# Designing a nanobody against an LpdD-like domain

The target was an LpdD-like chaperone-like domain from a Peptococcaceae protein. Its site comprised two helical stretches and the short loop near the C-terminus, a surface mixing charged and nonpolar side chains. The binder was a nanobody, numbered here sequentially rather than by an antibody scheme.

Target sequence: MAKSSTIQLATGSGRFRISLLLYDTGSGLHGFLVGGDKPHVGGVVLALPRPSLSGHGVGVDCYITPVPGHKDTEVARPLAEKLARVLNQVVVISAGIHLEKLSPDELVQVEEGCDSLAVQALAALRSS

Starting nanobody: EVQLVESGGGLVQAGGSLRLSCVASGIIIKGNILAWYRQPPGNERDWVATIDGDKTFYADSVKGRFTVSRDNAKNTLYLQMNSLEPEDTATYYCWDIENNIWGQGTLVTVSS

Co-folded model of the target and the binder:
């Protein structure tokens, strides 16, 4: 009997702290990626797994609905894509990271944080 | 038969170095997300490092001292451990996250 579960993860500190809340339905993931100075809703990424076009493994098609003027879905897309590919499950991420006024170095920190969250999420979901 | 087999563990003095190997058979690890975990005596299994493509990620406790790498030609994952401390004593496991396969572990003991 499949069990639904909630996983809460965070990385970074201060205004660069980002958090990921995942709800595992057993057949797909709902996620909320929030952080920065003012968490909000900046867009949605839907990642759909499929057989890879090369014939090796799992590919992913992403469908993105950004809030105009926000880049939150650009940060969330690699995270959603990786989760969908590795788990071979549908993933949807609602993203709301306040990214305005970020220097290039700070944006890299946020991107690295999201990569770290993806890896942490996979480890948590596989170990449970 | 699919296996991950760790080797390279042993007894080392504090400040020393070891390189662990994890050889895969029955699967190709190129492109996979692979990790090292460790289980200190009497404790839970802790994350150490992960490699995903060209990106590497490290637990704070090992950052700057440990390096994870992959040799695709040898189908092998490595963990270079430098500046070892007694707190690094544990059984080290490799994990292919994509195939959800664990190795059987290799014991590292760091003496003071």
């Amino acid at each position: 009997m499949a069990k639904s579960s909630t996983i809460q993860l965070a990385t970074g500190s201060g205004r660069f702290r980002i958090s990921l809340l995942l709800y595992d339905t057993g057949s797909g993931l709902h996620g909320f990626l929030v952080g920065g100075d003012k968490p909000h809703v900046g867009g949605v990424v839907l990642a759909l797994p499929r057989p890879s076009l090369s014939g090796h493994g799992v590919g992913v098609d992403c469908y993105i609905t950004p809030v105009p003027g926000h880049k939150d879905t650009e940060v969330a897309r690699p995270l959603a894509e990786k989760l969908a590919r590795v788990l071979n499950q549908v993933v949807v991420i609602s993203a709301g990271i306040h990214l305005e006024k970020l220097s290039p170095d700070e944006l890299v920190q946020v991107e690295e944080g999201c990569d770290s969250l993806a890896v942490q999420a996979l480890a948590a979901l596989r170990s449970s | 038969e699919v296996q991950l087999v760790e080797s390279g563990g042993g007894l080392v003095q504090a400040g020393g170095s070891l390189r662990l190997s994890c050889v895969a058979s029955g699967i190709i690890i190129k492109g996979n997300i692979l990790a090292w975990y460790r289980q200190p005596p009497g404790n839970e299994r802790d994350w150490v490092a992960t490699i995903d493509g060209d990106k590497t990620f490290y637990a704070d406790s090992v950052k700057g001292r440990f390096t994870v790498s992959r040799d695709n030609a040898k189908n092998t994952l490595y963990l270079q451990m430098n500046s070892l401390e007694p707190e690094d004593t544990a059984t080290y496991y490799c994990w292919d996250i994509e195939n959800n396969i664990w190795g059987q572990g290799t014991l590292v003991t760091v003496s003071s």

All structures and binding effects described here were predicted by computation; none were measured. Each step made one or more substitutions in the nanobody and was compared with the parent sequence, the best design up to that point.

## The CDR loops and the helical face

Step 1, E98Y, replaced the binder's CDR3 residue Glu98, which formed a salt bridge with the target's Arg85. Our model estimated that E98Y diminished binding. The variant had no reliable pose, but a likely reason was that neutral tyrosine could not supply the countercharge for arginine.

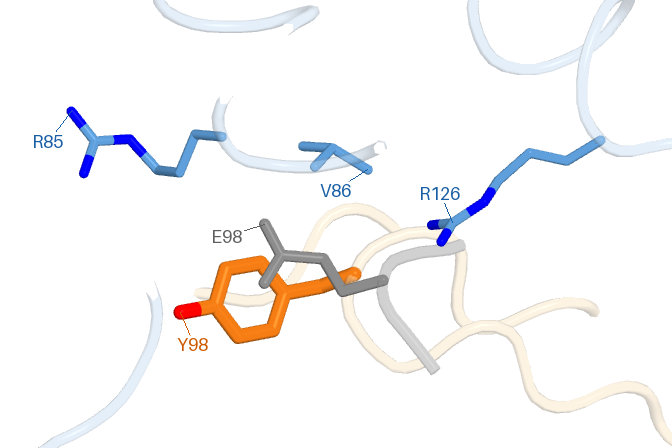
E98Y near target Arg85, Val86 and Arg126, with the old side chain in gray, the new one in orange and target residues in blue. Throughout, dashed lines are the polar contacts of just the one model drawn; the description keeps to bonds found in a majority of the models.

Step 2 combined D52K and F57I in CDR2. Asp52 had paired with target Lys82, while Phe57 rested against target Asp115, Ser116 and Val119. The variant was predicted to be much less able to bind, and its placement was uncertain. Facing lysine with lysine and removing an aromatic ring were both plausible costs, which this step could not separate.

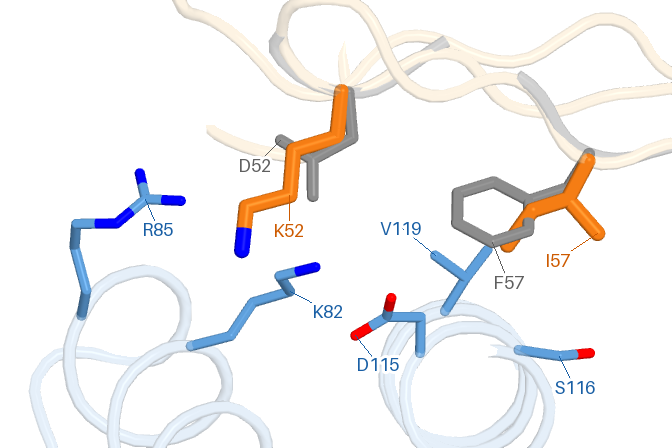
D52K and F57I, laid onto the parent's pose, with target Lys82, Asp115, Ser116 and Val119.

Step 3, I97Y, changed a CDR3 isoleucine that lay against target Leu122 and hydrogen-bonded through its backbone to Arg126. In this variant, the computed interaction was weakened. No dependable pose emerged; the long, flat ring may have fitted poorly where a compact aliphatic group had sat.

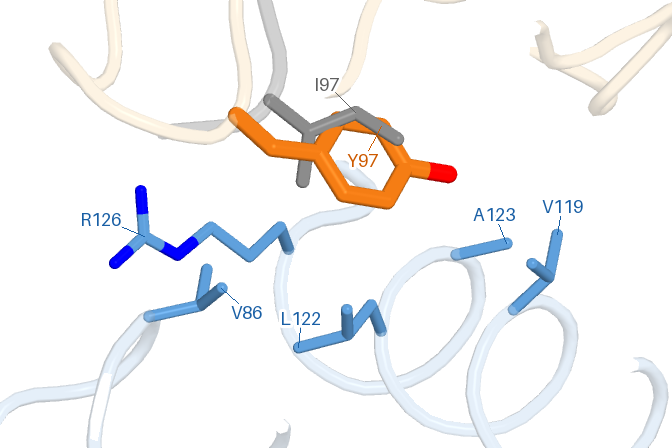
I97Y with target Val86, Leu122, Ala123 and Arg126.

Step 4, I33Q, altered CDR1, where Ile33 leaned on target Lys82. With I33Q in place, predicted binding stayed about level, and the parent sequence was kept. Glutamine hydrogen-bonded to Lys82 and to the backbone of target Val119, against which it also packed. These bonds perhaps only repaid the cost of taking an amide out of water.

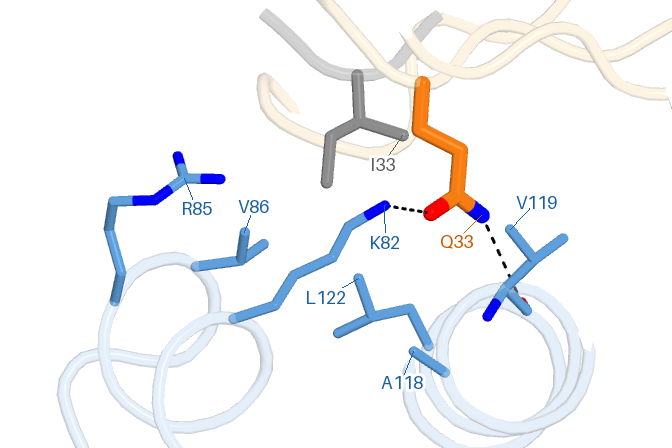
I33Q with target Lys82, Val119 and Leu122.

Step 5, I97S, returned to the isoleucine beside target Leu122 and Arg126. In this binder, I97S sharply reduced modelled binding and left the pose unresolved. Small, polar serine presumably could not cover Leu122. Taken with the tyrosine result, this suggested a need for a medium-sized nonpolar side chain.

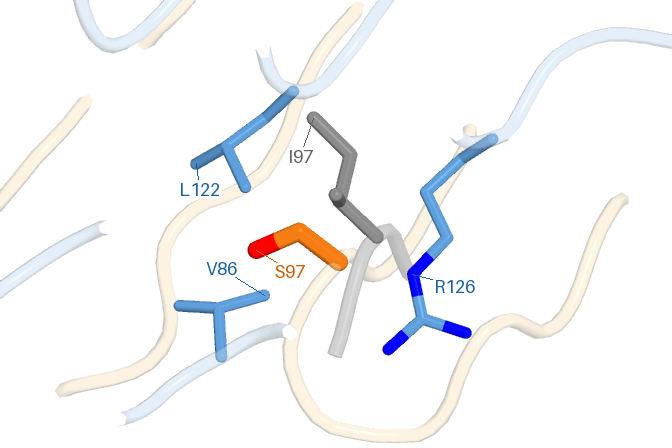
I97S with target Val86, Leu122 and Arg126.

## The C-terminal loop and the neighboring helices

Step 6, W95R, replaced the CDR3 tryptophan that lay across target Ala123 and Arg126. Following W95R, the complex was predicted to be more stable, and the variant became the parent sequence. Arg95 packed against Arg126 and hydrogen-bonded to its backbone. In the binder's framework, Tyr37 gained packing against Ala123 and a hydrogen bond to its backbone, and Trp47 reached target Gln120. Meanwhile Ile33 loosened from Lys82, and binder Lys55 from Asp115. Arginine is a good donor to the exposed carbonyls at a helix end, and its flexibility may have let the framework approach.

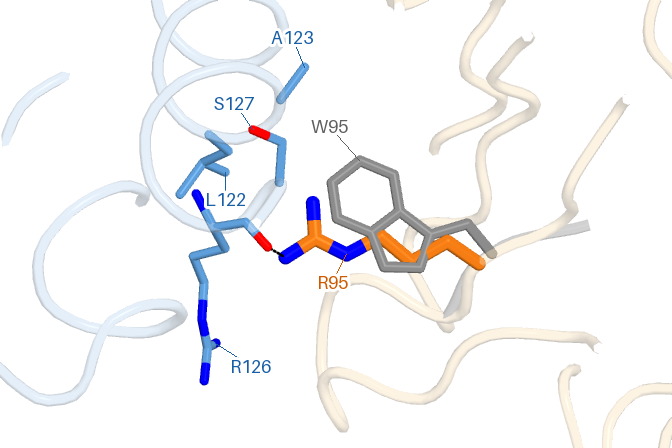
W95R with target Leu122, Ala123, Arg126 and Ser127.

Step 7, F57V, changed the CDR2 ring that covered target Asp115, Ser116 and Val119. Our model estimated that F57V greatly diminished binding. With no trustworthy pose to inspect, the simplest inference was that valine, though hydrophobic, was too short to span this stretch of helix.

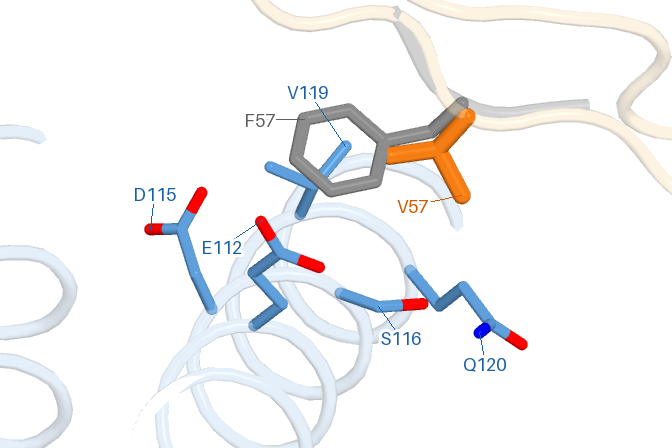
F57V with target Asp115, Ser116, Val119 and Gln120.

Step 8, D52V, exchanged the aspartate paired with target Lys82. This variant was expected to be far less able to bind, and it could not be placed with confidence. Valine probably left the lysine's charge without a partner.

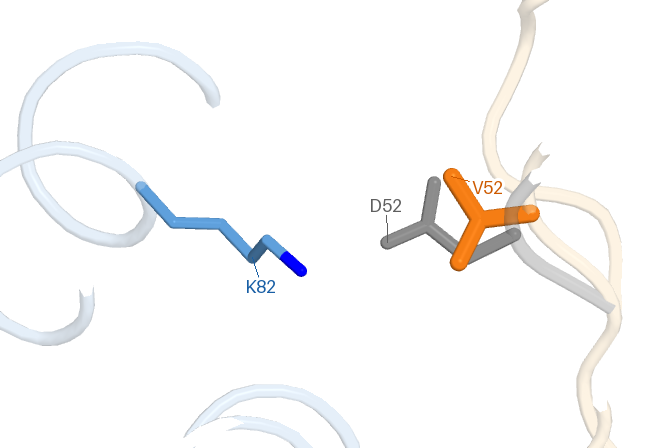
D52V, laid onto the parent's pose, with target Lys82.

Step 9, N100D, concerned a CDR3 asparagine that only grazed target Arg126. In the variant, the predicted interaction was essentially preserved, and the parent sequence stayed. Asp100 packed against Arg126 and formed a salt bridge with it. An ion pair at the edge of an interface can add little, since water already solvates both partners well.

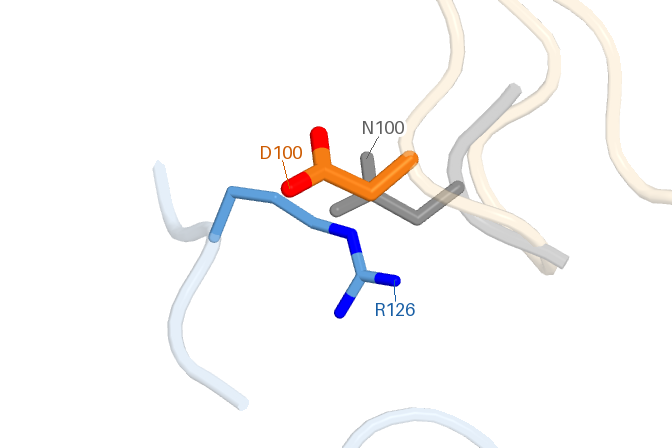
N100D with target Arg126.

Step 10, T50D, replaced a CDR2 threonine in contact with target Val119. With T50D in place, computed binding fell steeply, and no convincing pose remained. A carboxylate pressed against valine would lose water without gaining a countercharge, which may explain the penalty.

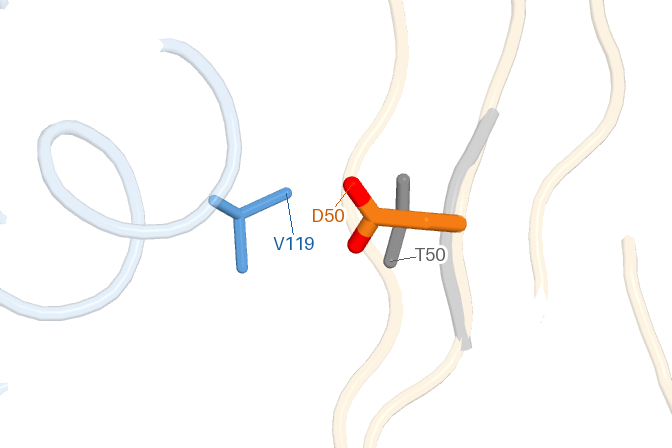
T50D, laid onto the parent's pose, with target Val119.

Step 11, I33D, revisited Ile33, by then only brushing target Lys82, Arg85, Val86 and Leu122. In this binder, I33D greatly reduced predicted binding, and the pose was uncertain. Despite the basic neighbors, a short acid may have been too buried beside Val86 and Leu122. Glutamine's earlier result suggested that neutral polarity was easier to accommodate.

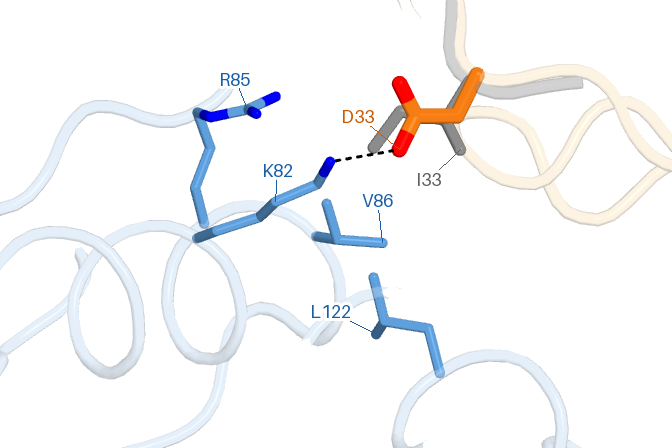
I33D with target Lys82, Arg85, Val86 and Leu122.

Step 12 joined K30S with R95W. Lys30, in CDR1, had no lasting target contact, whereas Arg95 packed against target Arg126 and bonded to its backbone. Following these substitutions, the modelled complex was less stable. Ser30 also stayed clear of the target, and Trp95 lay against Ala123, Arg126 and Ser127. Ile33 regained Lys82, but Tyr37 lost its hydrogen bond and Trp47 its packing. This largely reversed step 6, pointing to position 95 as the likelier cause, although K30S was never tested alone.

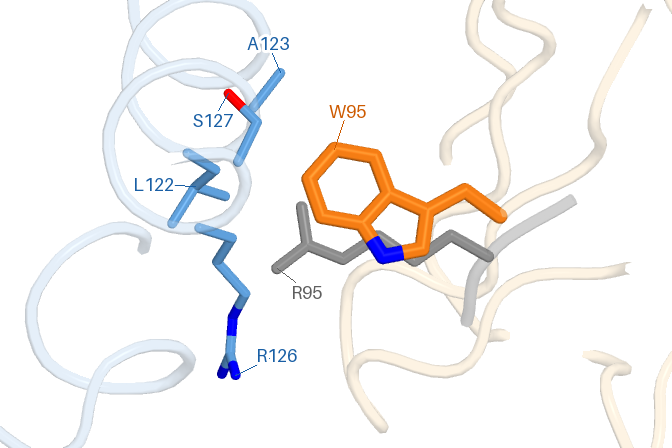
R95W with target Leu122, Ala123, Arg126 and Ser127.

## The charged and aromatic contacts of CDR2 and CDR3

Step 13, K55R, changed the CDR2 lysine that formed a salt bridge with target Asp115. Our model estimated that K55R boosted binding, and it was carried forward. Arg55 kept the bridge and also packed against Asp115, while Phe57 lost contact with that residue. In CDR3, Arg95 gained a hydrogen bond to the backbone of target Leu125, and Ile97 settled against Leu122 and Ala123. The broad guanidinium group may have held the carboxylate in a way that seated the whole binder better.

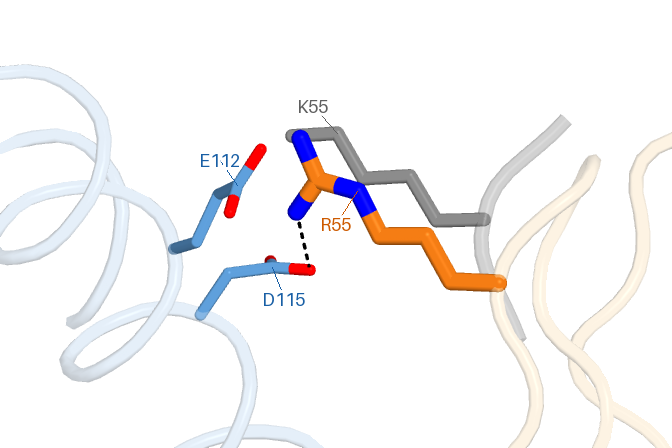
K55R with target Glu112 and Asp115.

Step 14 paired D52E with N100E. Asp52 bridged to target Lys82 while lying near the similarly charged Asp115, and Asn100 touched target Arg126. The variant was predicted to be better able to bind, and both substitutions entered the parent sequence. Glu52 kept the bridge and the acidic neighbor, whereas Glu100 made no persistent contact. Phe57 gained packing with Gln120, while Thr50 lost it with Val119, and Arg55 with Asp115. Glutamate's extra reach may have suited Lys82, but the contacts gave no clear explanation, and neither substitution could be credited alone.

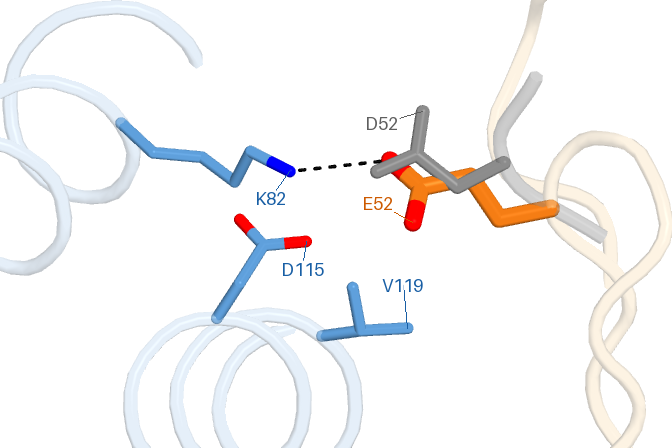
D52E with target Lys82, Asp115 and Val119.

Step 15, E52S, replaced that glutamate, positioned between target Lys82 and Asp115. In the variant, the computed interaction was greatly weakened. Ser52 touched Val119, and Arg55 moved away from Lys82 to hydrogen-bond with target Ser116 and the backbone of Glu112. Arg95 lost its bond to Leu125. As with valine at position 52, losing the Lys82 salt bridge seemed decisive, even though nearby repulsions were relieved.

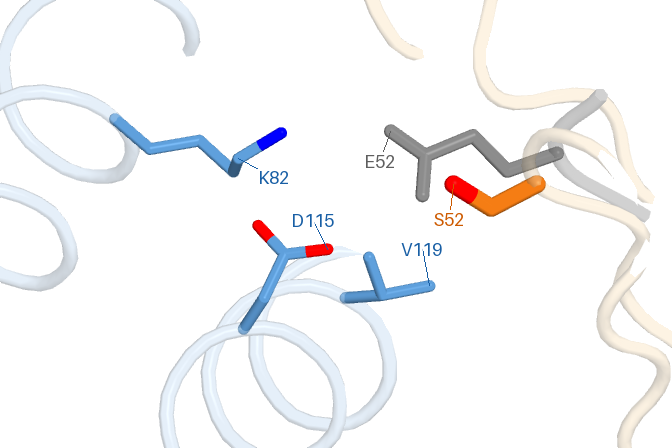
E52S with target Lys82, Asp115 and Val119.

Step 16, E98L, again changed the CDR3 partner of target Arg85. With E98L in place, predicted binding dropped markedly, and no pose could be trusted. Leucine is close to glutamate in size, so the missing charge was the likely cause.

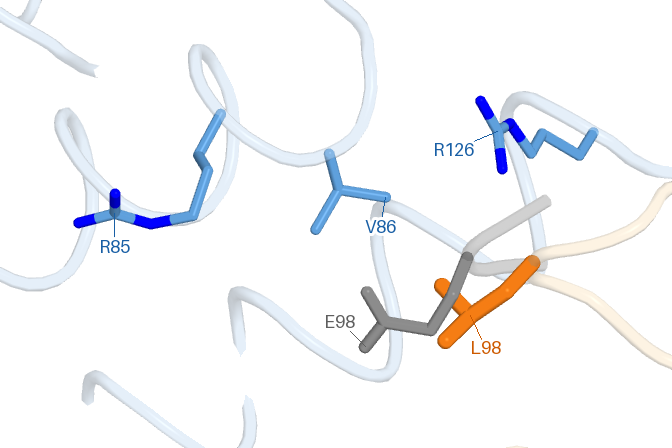
E98L with target Arg85, Val86 and Arg126.

Step 17, F57Y, added a hydroxyl to the ring lying on target Ser116, Val119 and Gln120. In this binder, F57Y severely reduced modelled binding and left the placement in doubt. The hydroxyl may have been crowded or buried without a partner. Since valine had also fared badly, the site appeared to select for phenylalanine's particular shape.

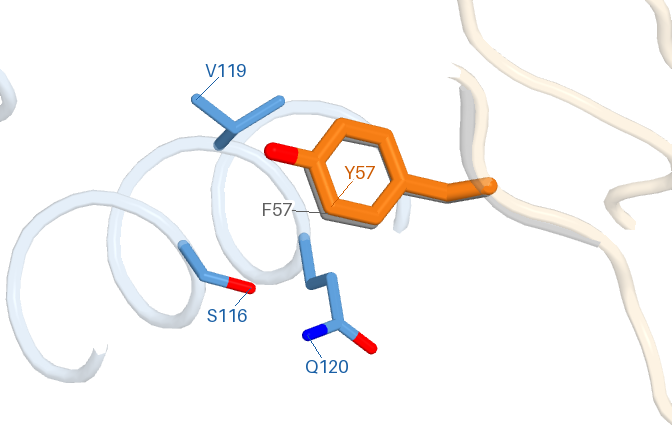
F57Y, laid onto the parent's pose, with target Ser116, Val119 and Gln120.

Step 18, E98M, put methionine in place of the glutamate bridging to target Arg85. Following E98M, the complex was predicted to be much less stable. Met98 only skimmed target Val86 and Arg126. Arg95 and Glu100 gained packing against Arg126, and Glu100 also formed a salt bridge with it, apparently without compensating. Tyrosine, leucine and methionine thus all pointed to a need for an acid opposite Arg85.

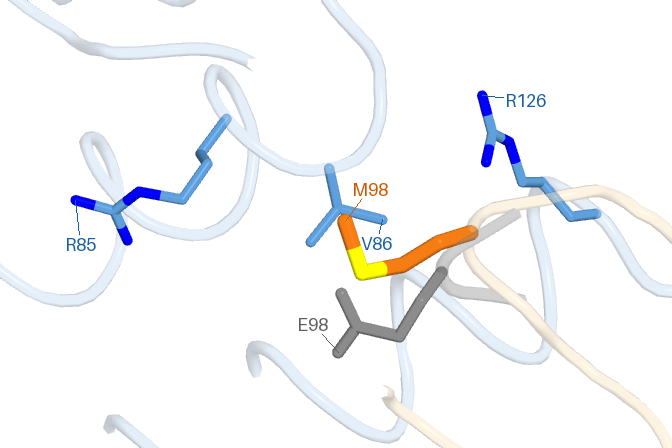
E98M with target Arg85, Val86 and Arg126.

Step 19 combined R55G and R95S. Arg55 paired with target Asp115, close to the positive Lys82, and Arg95 bonded to the backbone of target Leu125. Our model estimated that the substitutions greatly diminished binding. Neither new residue held a contact, and the binder shifted. Thr50 met Val119, and Glu100 and the Ile97 backbone reached Arg126, but Phe57 left Gln120, and Ile97 left Leu122 and Ala123. The arginines had probably helped position the binder, though their separate shares remained unknown.

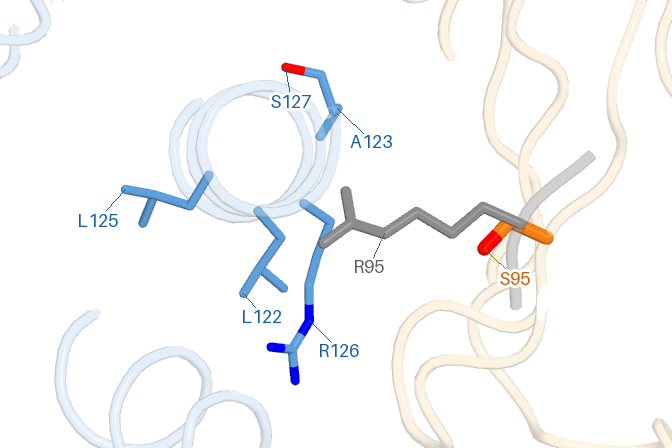
R95S with target Leu122, Ala123, Leu125, Arg126 and Ser127.

## The interface as a whole

The best design came from step 14 and carried D52E, K55R, W95R and N100E. It was predicted to bind far better than the starting nanobody, with moderate confidence in the modelled interface.

Final nanobody: EVQLVESGGGLVQAGGSLRLSCVASGIIIKGNILAWYRQPPGNERDWVATIEGDRTFYADSVKGRFTVSRDNAKNTLYLQMNSLEPEDTATYYCRDIENEIWGQGTLVTVSS

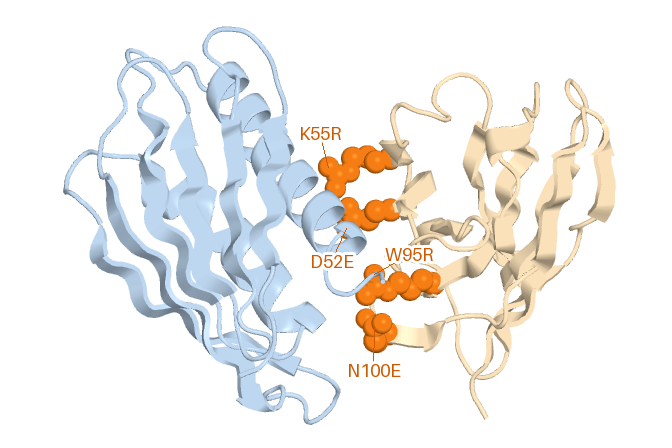
The final complex, with the target in pale blue, the binder in pale orange and side chains that differ from the start as orange spheres.

The predictions favored matched charges around a closely fitted nonpolar center. Target Lys82 called for an acid at binder position 52, Arg85 for glutamate at 98, and Asp115 for a base at 55, preferably arginine. Between these, Phe57 covered target Ser116, Val119 and Gln120, while Ile97 covered Leu122 and Ala123. Near the target's C-terminus, arginine was preferred to tryptophan at 95, where it bonded to the Leu125 backbone. The binder's framework also took part, with Tyr37 bonding to the Ala123 backbone and both Tyr37 and Trp102 resting against Ser127.

Position 100 appeared permissive, and position 33 accepted glutamine. The predictions argued against neutralizing 52 or 98, placing aspartate at 33 or 50, changing the size of the side chain at 57 or 97, or stripping away both arginines at 55 and 95.